Designing a minibinder for the antitoxin HicB

The target is the bacterial antitoxin HicB: MKKDFKYYLKLKYTERIKRNSDGSYFAEIEELPGCMTEADTKEQVLQMLEDAKRDWLEVALKRKIAVPEPSVDDYSGKFNVRMPKFLHRNLAYRAKSEGVSLNTLISTTLANAIKQ

The starting binder is: SAIDEFIEEFREVKEEAKDEGFKRQFRYFIRDLLYVRELKESGEKALRDIAIIIAEMTFRKAKRIIKKSFDEEEAEELIERLSERFEAAVRELE

In silico complex, binder last:
């Protein structure tokens, strides 16, 4: 395949870093759902995020799960969706408890679904 | 459920360790696997794919820290226990 591990590893994904209330650090790759980690120091969390990125890509490619690419075009990425109240509540609660945005959780799910 | 048994095995391995850094990492792993369980319960295929990725990433991370924290024989035994539960959990997610 033309798009292999080395192809995706070079892409410029969006990294997000957040300091938790207990002083630890959380980091994630916005476009790769579940590609996230925590550590005690900023240096550790950045290294662990790179390791998590490699793991995420290896697992997804091995299992033939679609790998999202970072956005580089003019599409806004904003639209409205309607869903059952219980799903909205569960998504919001999960996102808040995990320290990730609701948008991140939903966008990752949609990206995976459209490549199936 | 196989995912519940996988989570429970992580809890058991965490209690067998004495190092607080190891225990802290396993608490993160358990939190991530609880998220996997929630994704599975949604019933959505796209969420199951994400759940599978997270489950395997968590298993890989656990293997690495176990290998650093235990001697070769103990590490192999712990990894085998986790591996059996991991395979069952992935089958349940698929």
């Amino acid at each position: 395949m033309k798009k292999d591990f080395k192809y995706y590893l070079k892409l410029k994904y969006t990294e997000r870093i957040k300091r938790n209330s207990d002083g630890s650090y959380f980091a994630e790759i916005e476009e790769l759902p579940g590609c996230m980690t925590e550590a005690d120091t900023k240096e550790q969390v950045l290294q662990m995020l790179e390791d998590a990125k490699r793991d995420w890509l290896e697992v997804a490619l091995k299992r033939k799960i679609a790998v999202p690419e970072p956005s580089v075009d003019d599409y806004s990425g904003k639209f409205n969706v309607r869903m059952p109240k219980f799903l909205h509540r569960n998504l919001a609660y999960r996102a808040k408890s995990e320290g990730v945005s609701l948008n991140t959780l939903i966008s990752t799910t949609l990206a995976n679904a459209i490549k199936q | 459920s196989a995912i519940d048994e996988f989570i429970e095995e992580f809890r058991e391995v965490k209690e067998e360790a004495k190092d607080e850094g190891f225990k802290r990492q396993f608490r993160y792993f358990i939190r991530d696997l609880l998220y996997v369980r929630e994704l599975k319960e949604s019933g959505e295929k796209a969420l199951r794919d994400i759940a599978i990725i997270i489950a395997e990433m968590t298993f890989r991370k656990a293997k690495r820290i176990i290998k650093k924290s235990f001697d070769e024989e103990e590490a192999e035994e712990l990894i085998e226990r986790l591996s059996e539960r991991f395979e069952a959990a992935v089958r349940e997610l698929e």

All structures and binding outcomes here are computed predictions, not measurements.

Before the binder swaps arginine 24 to lysine and isoleucine 53 to proline go on an order sheet, do they hurt binding? Prediction: yes, badly. Binder Arg24 forms a salt bridge with target Asp40, and binder Ile53 nestles against target Trp56, Val59, Ala60 and Ile65. The variant cannot be placed reliably, perhaps because proline distorts the helix.

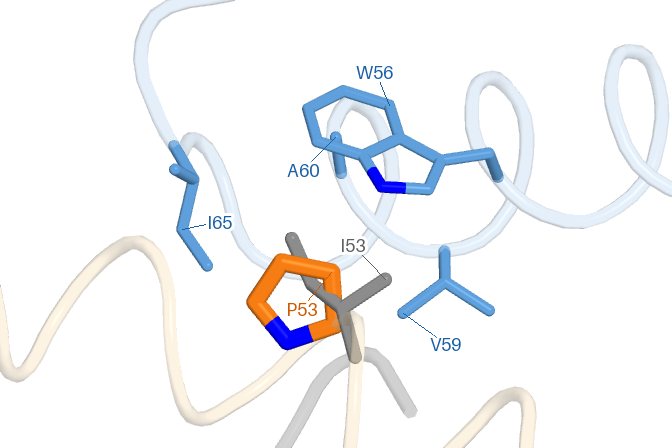
Isoleucine 53 to proline near target Trp56, Val59 and Ile65, with the old side chain gray, the new orange and target residues blue. In every panel, a dashed line is a polar contact in that particular model; the discussion ignores those that don't recur across predictions.

Does a variant with leucine 34 to arginine, tyrosine 35 to histidine, alanine 46 to arginine and glutamate 56 to arginine outperform the starting binder? Prediction: no, it falls far short. Binder Glu56 pairs with target Lys62 and Arg63. Arginine instead puts positive charge beside target Arg63, a plausible source of repulsion, and the binder shifts.

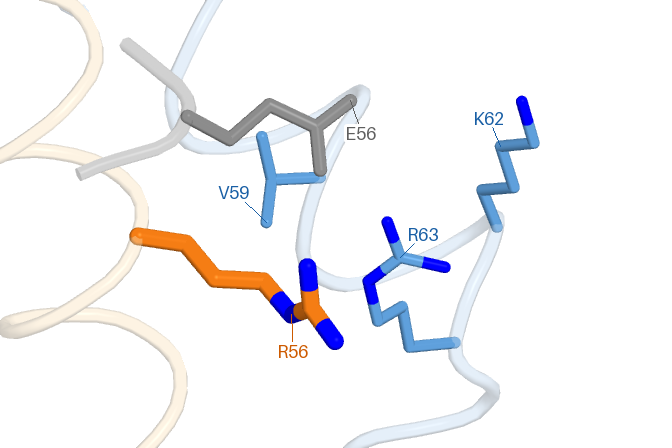
Glutamate 56 to arginine near target Val59, Lys62 and Arg63.

What is the likely effect of arginine 27 to glutamate and methionine 57 to valine? Prediction: a gain in binding, so both swaps stay. Position 27 has no lasting contact either way. Methionine touches target Ala52, Asp55 and Trp56, valine only Asp55, while binder Gln25 gains target Met48. These contacts do not clearly explain the gain.

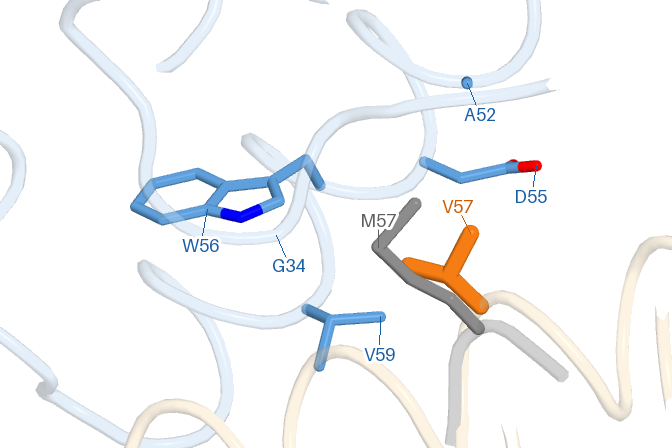
Methionine 57 to valine near target Ala52, Asp55 and Trp56.

Do arginine 31 to tyrosine, aspartate 32 to tyrosine and glutamate 56 to phenylalanine disrupt association? Prediction: yes, severely. Binder Tyr32 gains a hydrogen bond to target Glu38, but the binder moves, and the salt bridges from position 31 to target Glu38 and from 56 to target Lys62 and Arg63 disappear. Uncharged rings seem poor substitutes here.

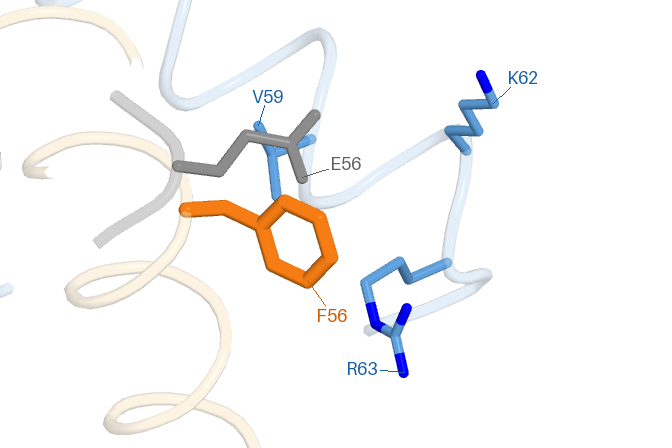
Glutamate 56 to phenylalanine near target Val59, Lys62 and Arg63.

What consequence do arginine 60 to glutamate and glutamate 94 to arginine have? Prediction: binding becomes much weaker. Binder Arg60's bridges to target Asp55 and Glu58 vanish, and position 94 goes from attracting target Arg63 to sharing its charge. Both reversals probably work against the target's charge pattern.

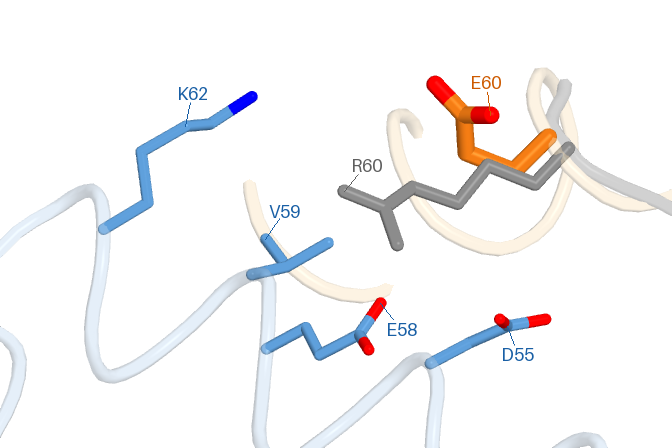
Arginine 60 to glutamate near target Asp55, Glu58 and Lys62.

Do arginine 31 to lysine, isoleucine 52 to leucine and isoleucine 54 to valine enhance binding? Prediction: yes, and all three carry forward. Each keeps its target partner: Glu38, Arg63 and Gly34, respectively. Binder Val57 also picks up target Trp56, so these conservative swaps may together let the helix settle more snugly.

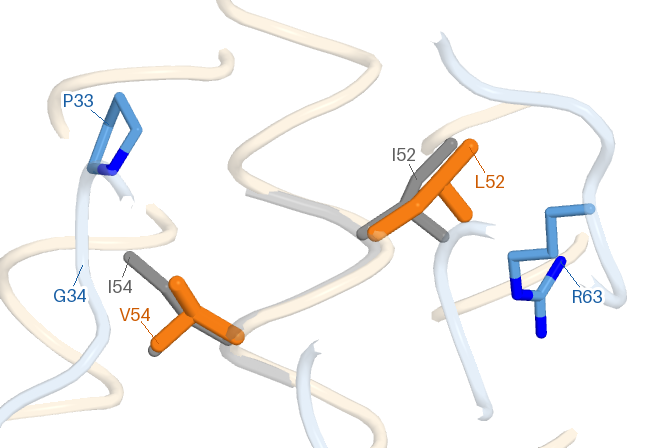
Isoleucine 54 to valine and isoleucine 52 to leucine near target Gly34 and Arg63.

Before ordering glutamine 25 to phenylalanine, tyrosine 28 to serine, leucine 47 to serine and isoleucine 50 to leucine, should we expect harm to binding? Prediction: no, they help, and this becomes the best design so far. Binder Phe25 covers target Ala39 as well as Met48, and that hydrophobic contact may contribute. Position 28 gives up target Ala39 and a hydrogen bond to Asp40 but still touches Glu38. Binder Leu50 keeps target Pro33, and position 47 stays clear.

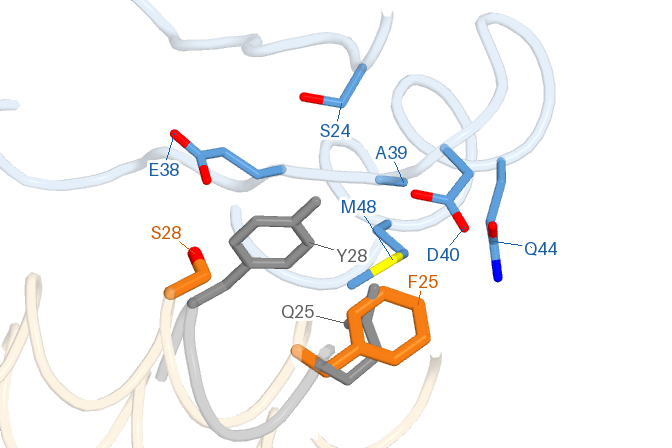
Glutamine 25 to phenylalanine and tyrosine 28 to serine near target Glu38, Ala39, Asp40 and Met48.

Does a variant with phenylalanine 25 to leucine, aspartate 49 to tryptophan, arginine 60 to glutamate and glutamate 94 to lysine beat the best design so far? Prediction: no, it underperforms. Binder Trp49 adds target Pro33, but Leu25 loses target Ala39. Salt bridges at 60 and 94 give way to like charges beside target Asp55 and Arg63, probably outweighing the added packing.

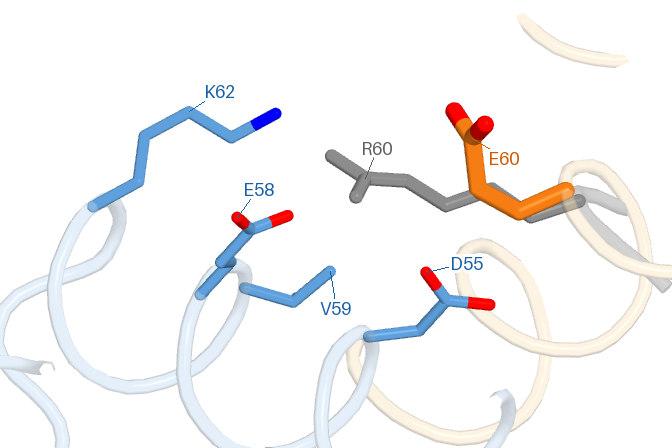
Arginine 60 to glutamate near target Asp55, Glu58 and Lys62.

What is likely to follow from phenylalanine 25 to tryptophan, lysine 31 to glutamate, aspartate 49 to threonine and valine 54 to alanine? Prediction: a large loss in binding. No dependable complex emerges. Tryptophan may be too bulky where phenylalanine meets target Ala39 and Met48, and glutamate may repel target Glu38, which binder Lys31 by now only grazes.

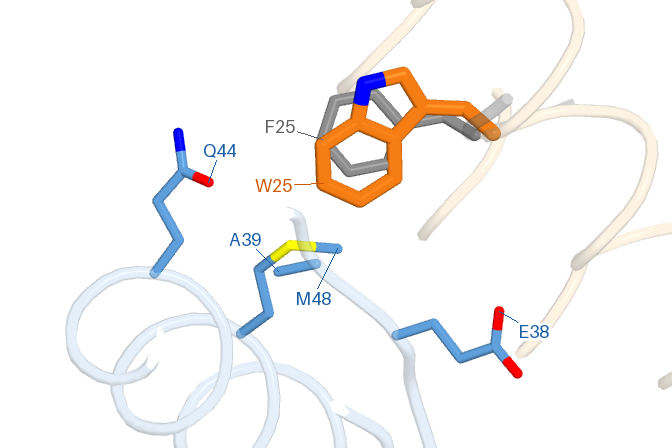
Phenylalanine 25 to tryptophan near target Glu38, Ala39 and Met48.

Is association disrupted by aspartate 49 to isoleucine, leucine 50 to phenylalanine, arginine 60 to glutamate and glutamate 94 to aspartate? Prediction: yes, greatly. Binder Ile49 keeps target Ile65, and Phe50 reaches beyond target Pro33 to Trp56 and Pro68. Yet positions 60 and 94 lose their salt bridges and binder Phe25 loses its grip, which the extra packing apparently cannot offset.

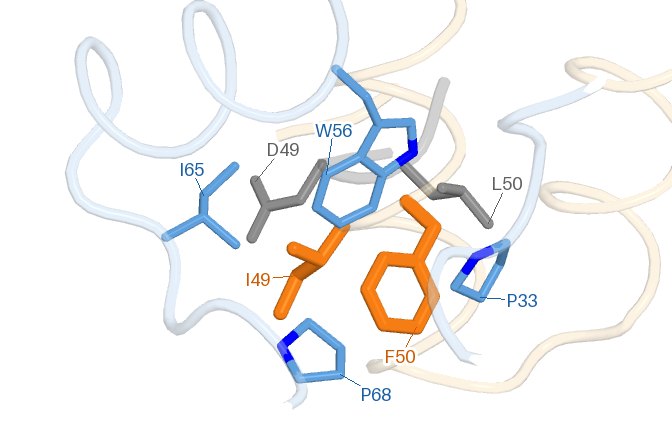
Leucine 50 to phenylalanine and aspartate 49 to isoleucine near target Pro33, Trp56, Ile65 and Pro68.

What do arginine 24 to tyrosine, isoleucine 53 to leucine and arginine 60 to lysine do to binding? Prediction: it becomes far weaker. The binder docks differently, with Tyr24 trading the bridge to target Asp40 for target Lys18 and Phe26. Binder Leu53 misses target Val59, and Lys60 holds no partner, so positive charge alone may not suffice there.

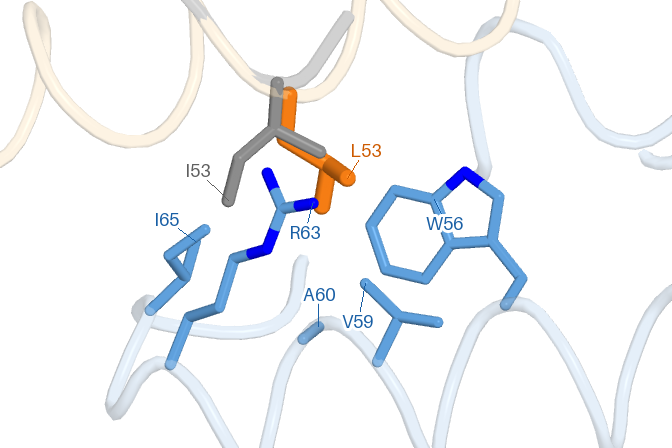
Isoleucine 53 to leucine near target Trp56, Val59 and Ile65, with the old binder laid onto the new pose.

Does combining lysine 31 to tyrosine, aspartate 49 to arginine, isoleucine 53 to valine and lysine 61 to glycine enhance binding? Prediction: no, it sharply reduces it. The binder sits differently, though Val53 keeps isoleucine's partners. Binder Arg49 only brushes target Ile65. Glycine loses lysine's hydrogen bond to the backbone of target Met36 and may also loosen the helix.

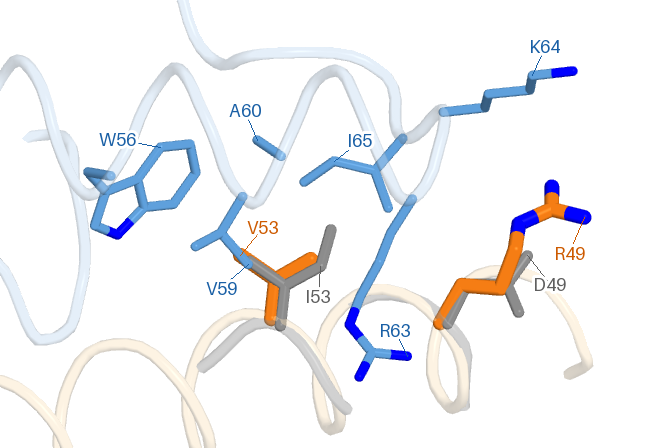
Isoleucine 53 to valine and aspartate 49 to arginine near target Trp56, Arg63 and Ile65, with the old binder laid onto the new pose.

Before tyrosine 35 to leucine, leucine 52 to tyrosine, glutamate 56 to isoleucine and valine 57 to aspartate are ordered, do they hurt binding? Prediction: yes, it suffers heavily. The binder's placement becomes uncertain. Isoleucine cannot form glutamate's salt bridges, and aspartate would put negative charge where valine rests against target Ala52, Asp55 and Trp56, probably a costly mismatch.

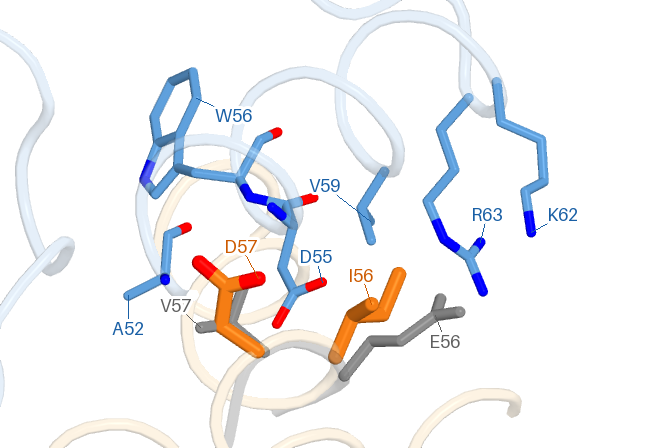
Valine 57 to aspartate and glutamate 56 to isoleucine near target Asp55, Trp56, Lys62 and Arg63, with the variant laid onto the earlier pose.

Do aspartate 32 to glutamate, valine 54 to isoleucine and arginine 64 to phenylalanine outperform the best design so far? Prediction: no, they trail it widely. Binder Glu32 settles against target Met36 and Ile54 keeps target Gly34. Position 64, however, loses its contact with target Asp51 and its bridge to Asp55, suggesting that this acidic patch prefers a positive partner.

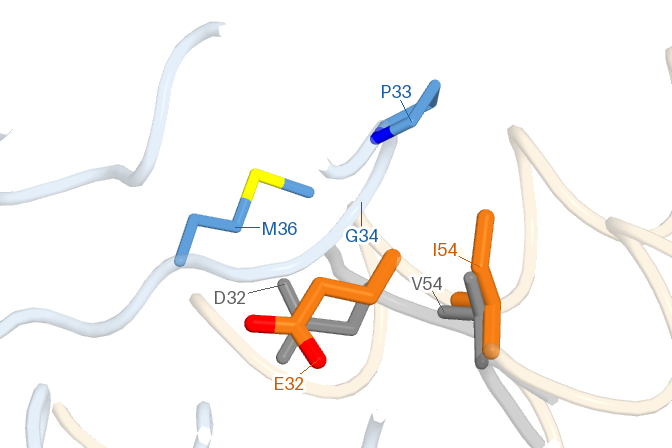
Valine 54 to isoleucine and aspartate 32 to glutamate near target Gly34 and Met36.

What effect is likely from arginine 24 to glutamate, leucine 50 to aspartate and lysine 61 to histidine? Prediction: a steep loss in binding. No trustworthy arrangement is found. Glutamate would face the like-charged target Asp40, aspartate would replace hydrophobic contact with target Pro33, and histidine may not reach target Met36's backbone.

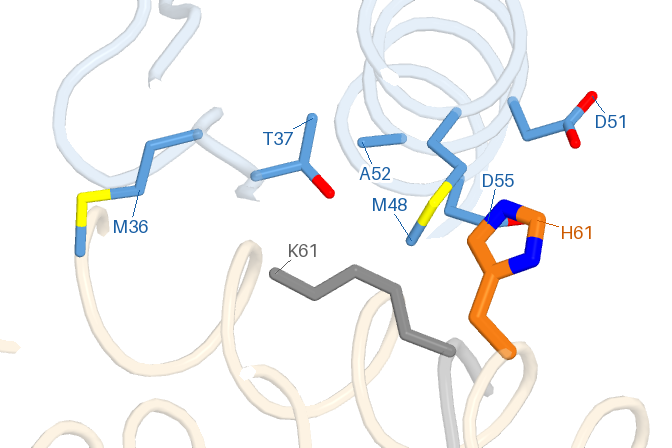
Lysine 61 to histidine near target Met36, Thr37 and Asp55, with the variant laid onto the earlier pose.

Do tyrosine 35 to glutamate, aspartate 49 to glutamate and glutamate 56 to arginine disrupt association? Prediction: yes, strongly. Tyrosine only skims the target and aspartate rests on target Ile65, while arginine would again oppose target Lys62 and Arg63. With no reliable complex to inspect, repulsion remains an inference.

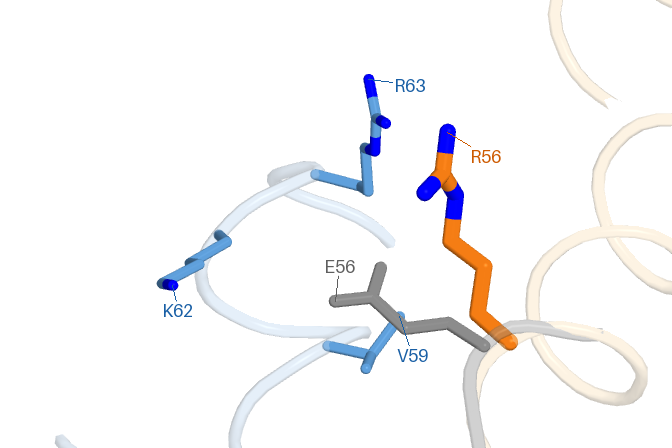
Glutamate 56 to arginine near target Val59, Lys62 and Arg63.

The best design overall comes from the seventh trial and carries the swaps of the third and sixth. It is predicted to bind far better than the start, with a confidently modelled interface: SAIDEFIEEFREVKEEAKDEGFKRFFESFIKDLLYVRELKESGEKASRDLALIVAEVTFRKAKRIIKKSFDEEEAEELIERLSERFEAAVRELE

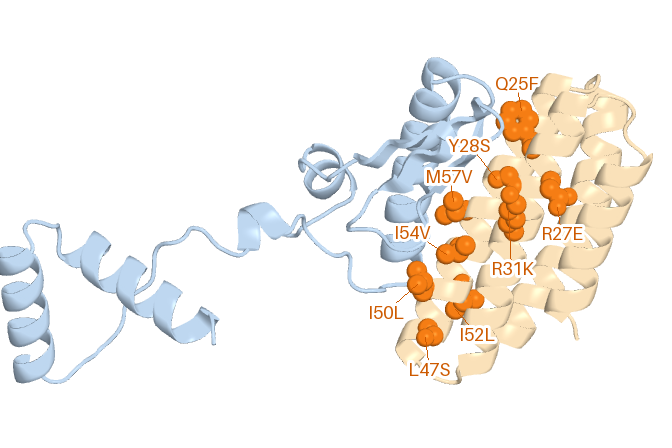
The final complex, with the target pale blue, the binder pale orange and side chains that differ from the start as orange spheres.

Swaps always came in groups, so no single one is proven responsible. Still, the predictions favor a hydrophobic center: binder Ile53 against target Trp56, Val59, Ala60 and Ile65, flanked by aliphatic Leu50, Leu52, Val54 and Val57. On the neighboring helix, they favor binder Phe25 over target Ala39 and Met48, alongside a small Ser28.

Around this center they favor matched charges: binder Arg24 for target Asp40, Arg60 and Arg64 for the acidic patch around target Asp55, Glu56 for target Lys62 and Arg63, and Glu94 for target Arg63. Binder Lys61 supplies a hydrogen bond to target Met36's backbone. The predictions argue against reversing these charges, trading them for rings, putting acids on the hydrophobic face, or placing proline or glycine in the binding helix.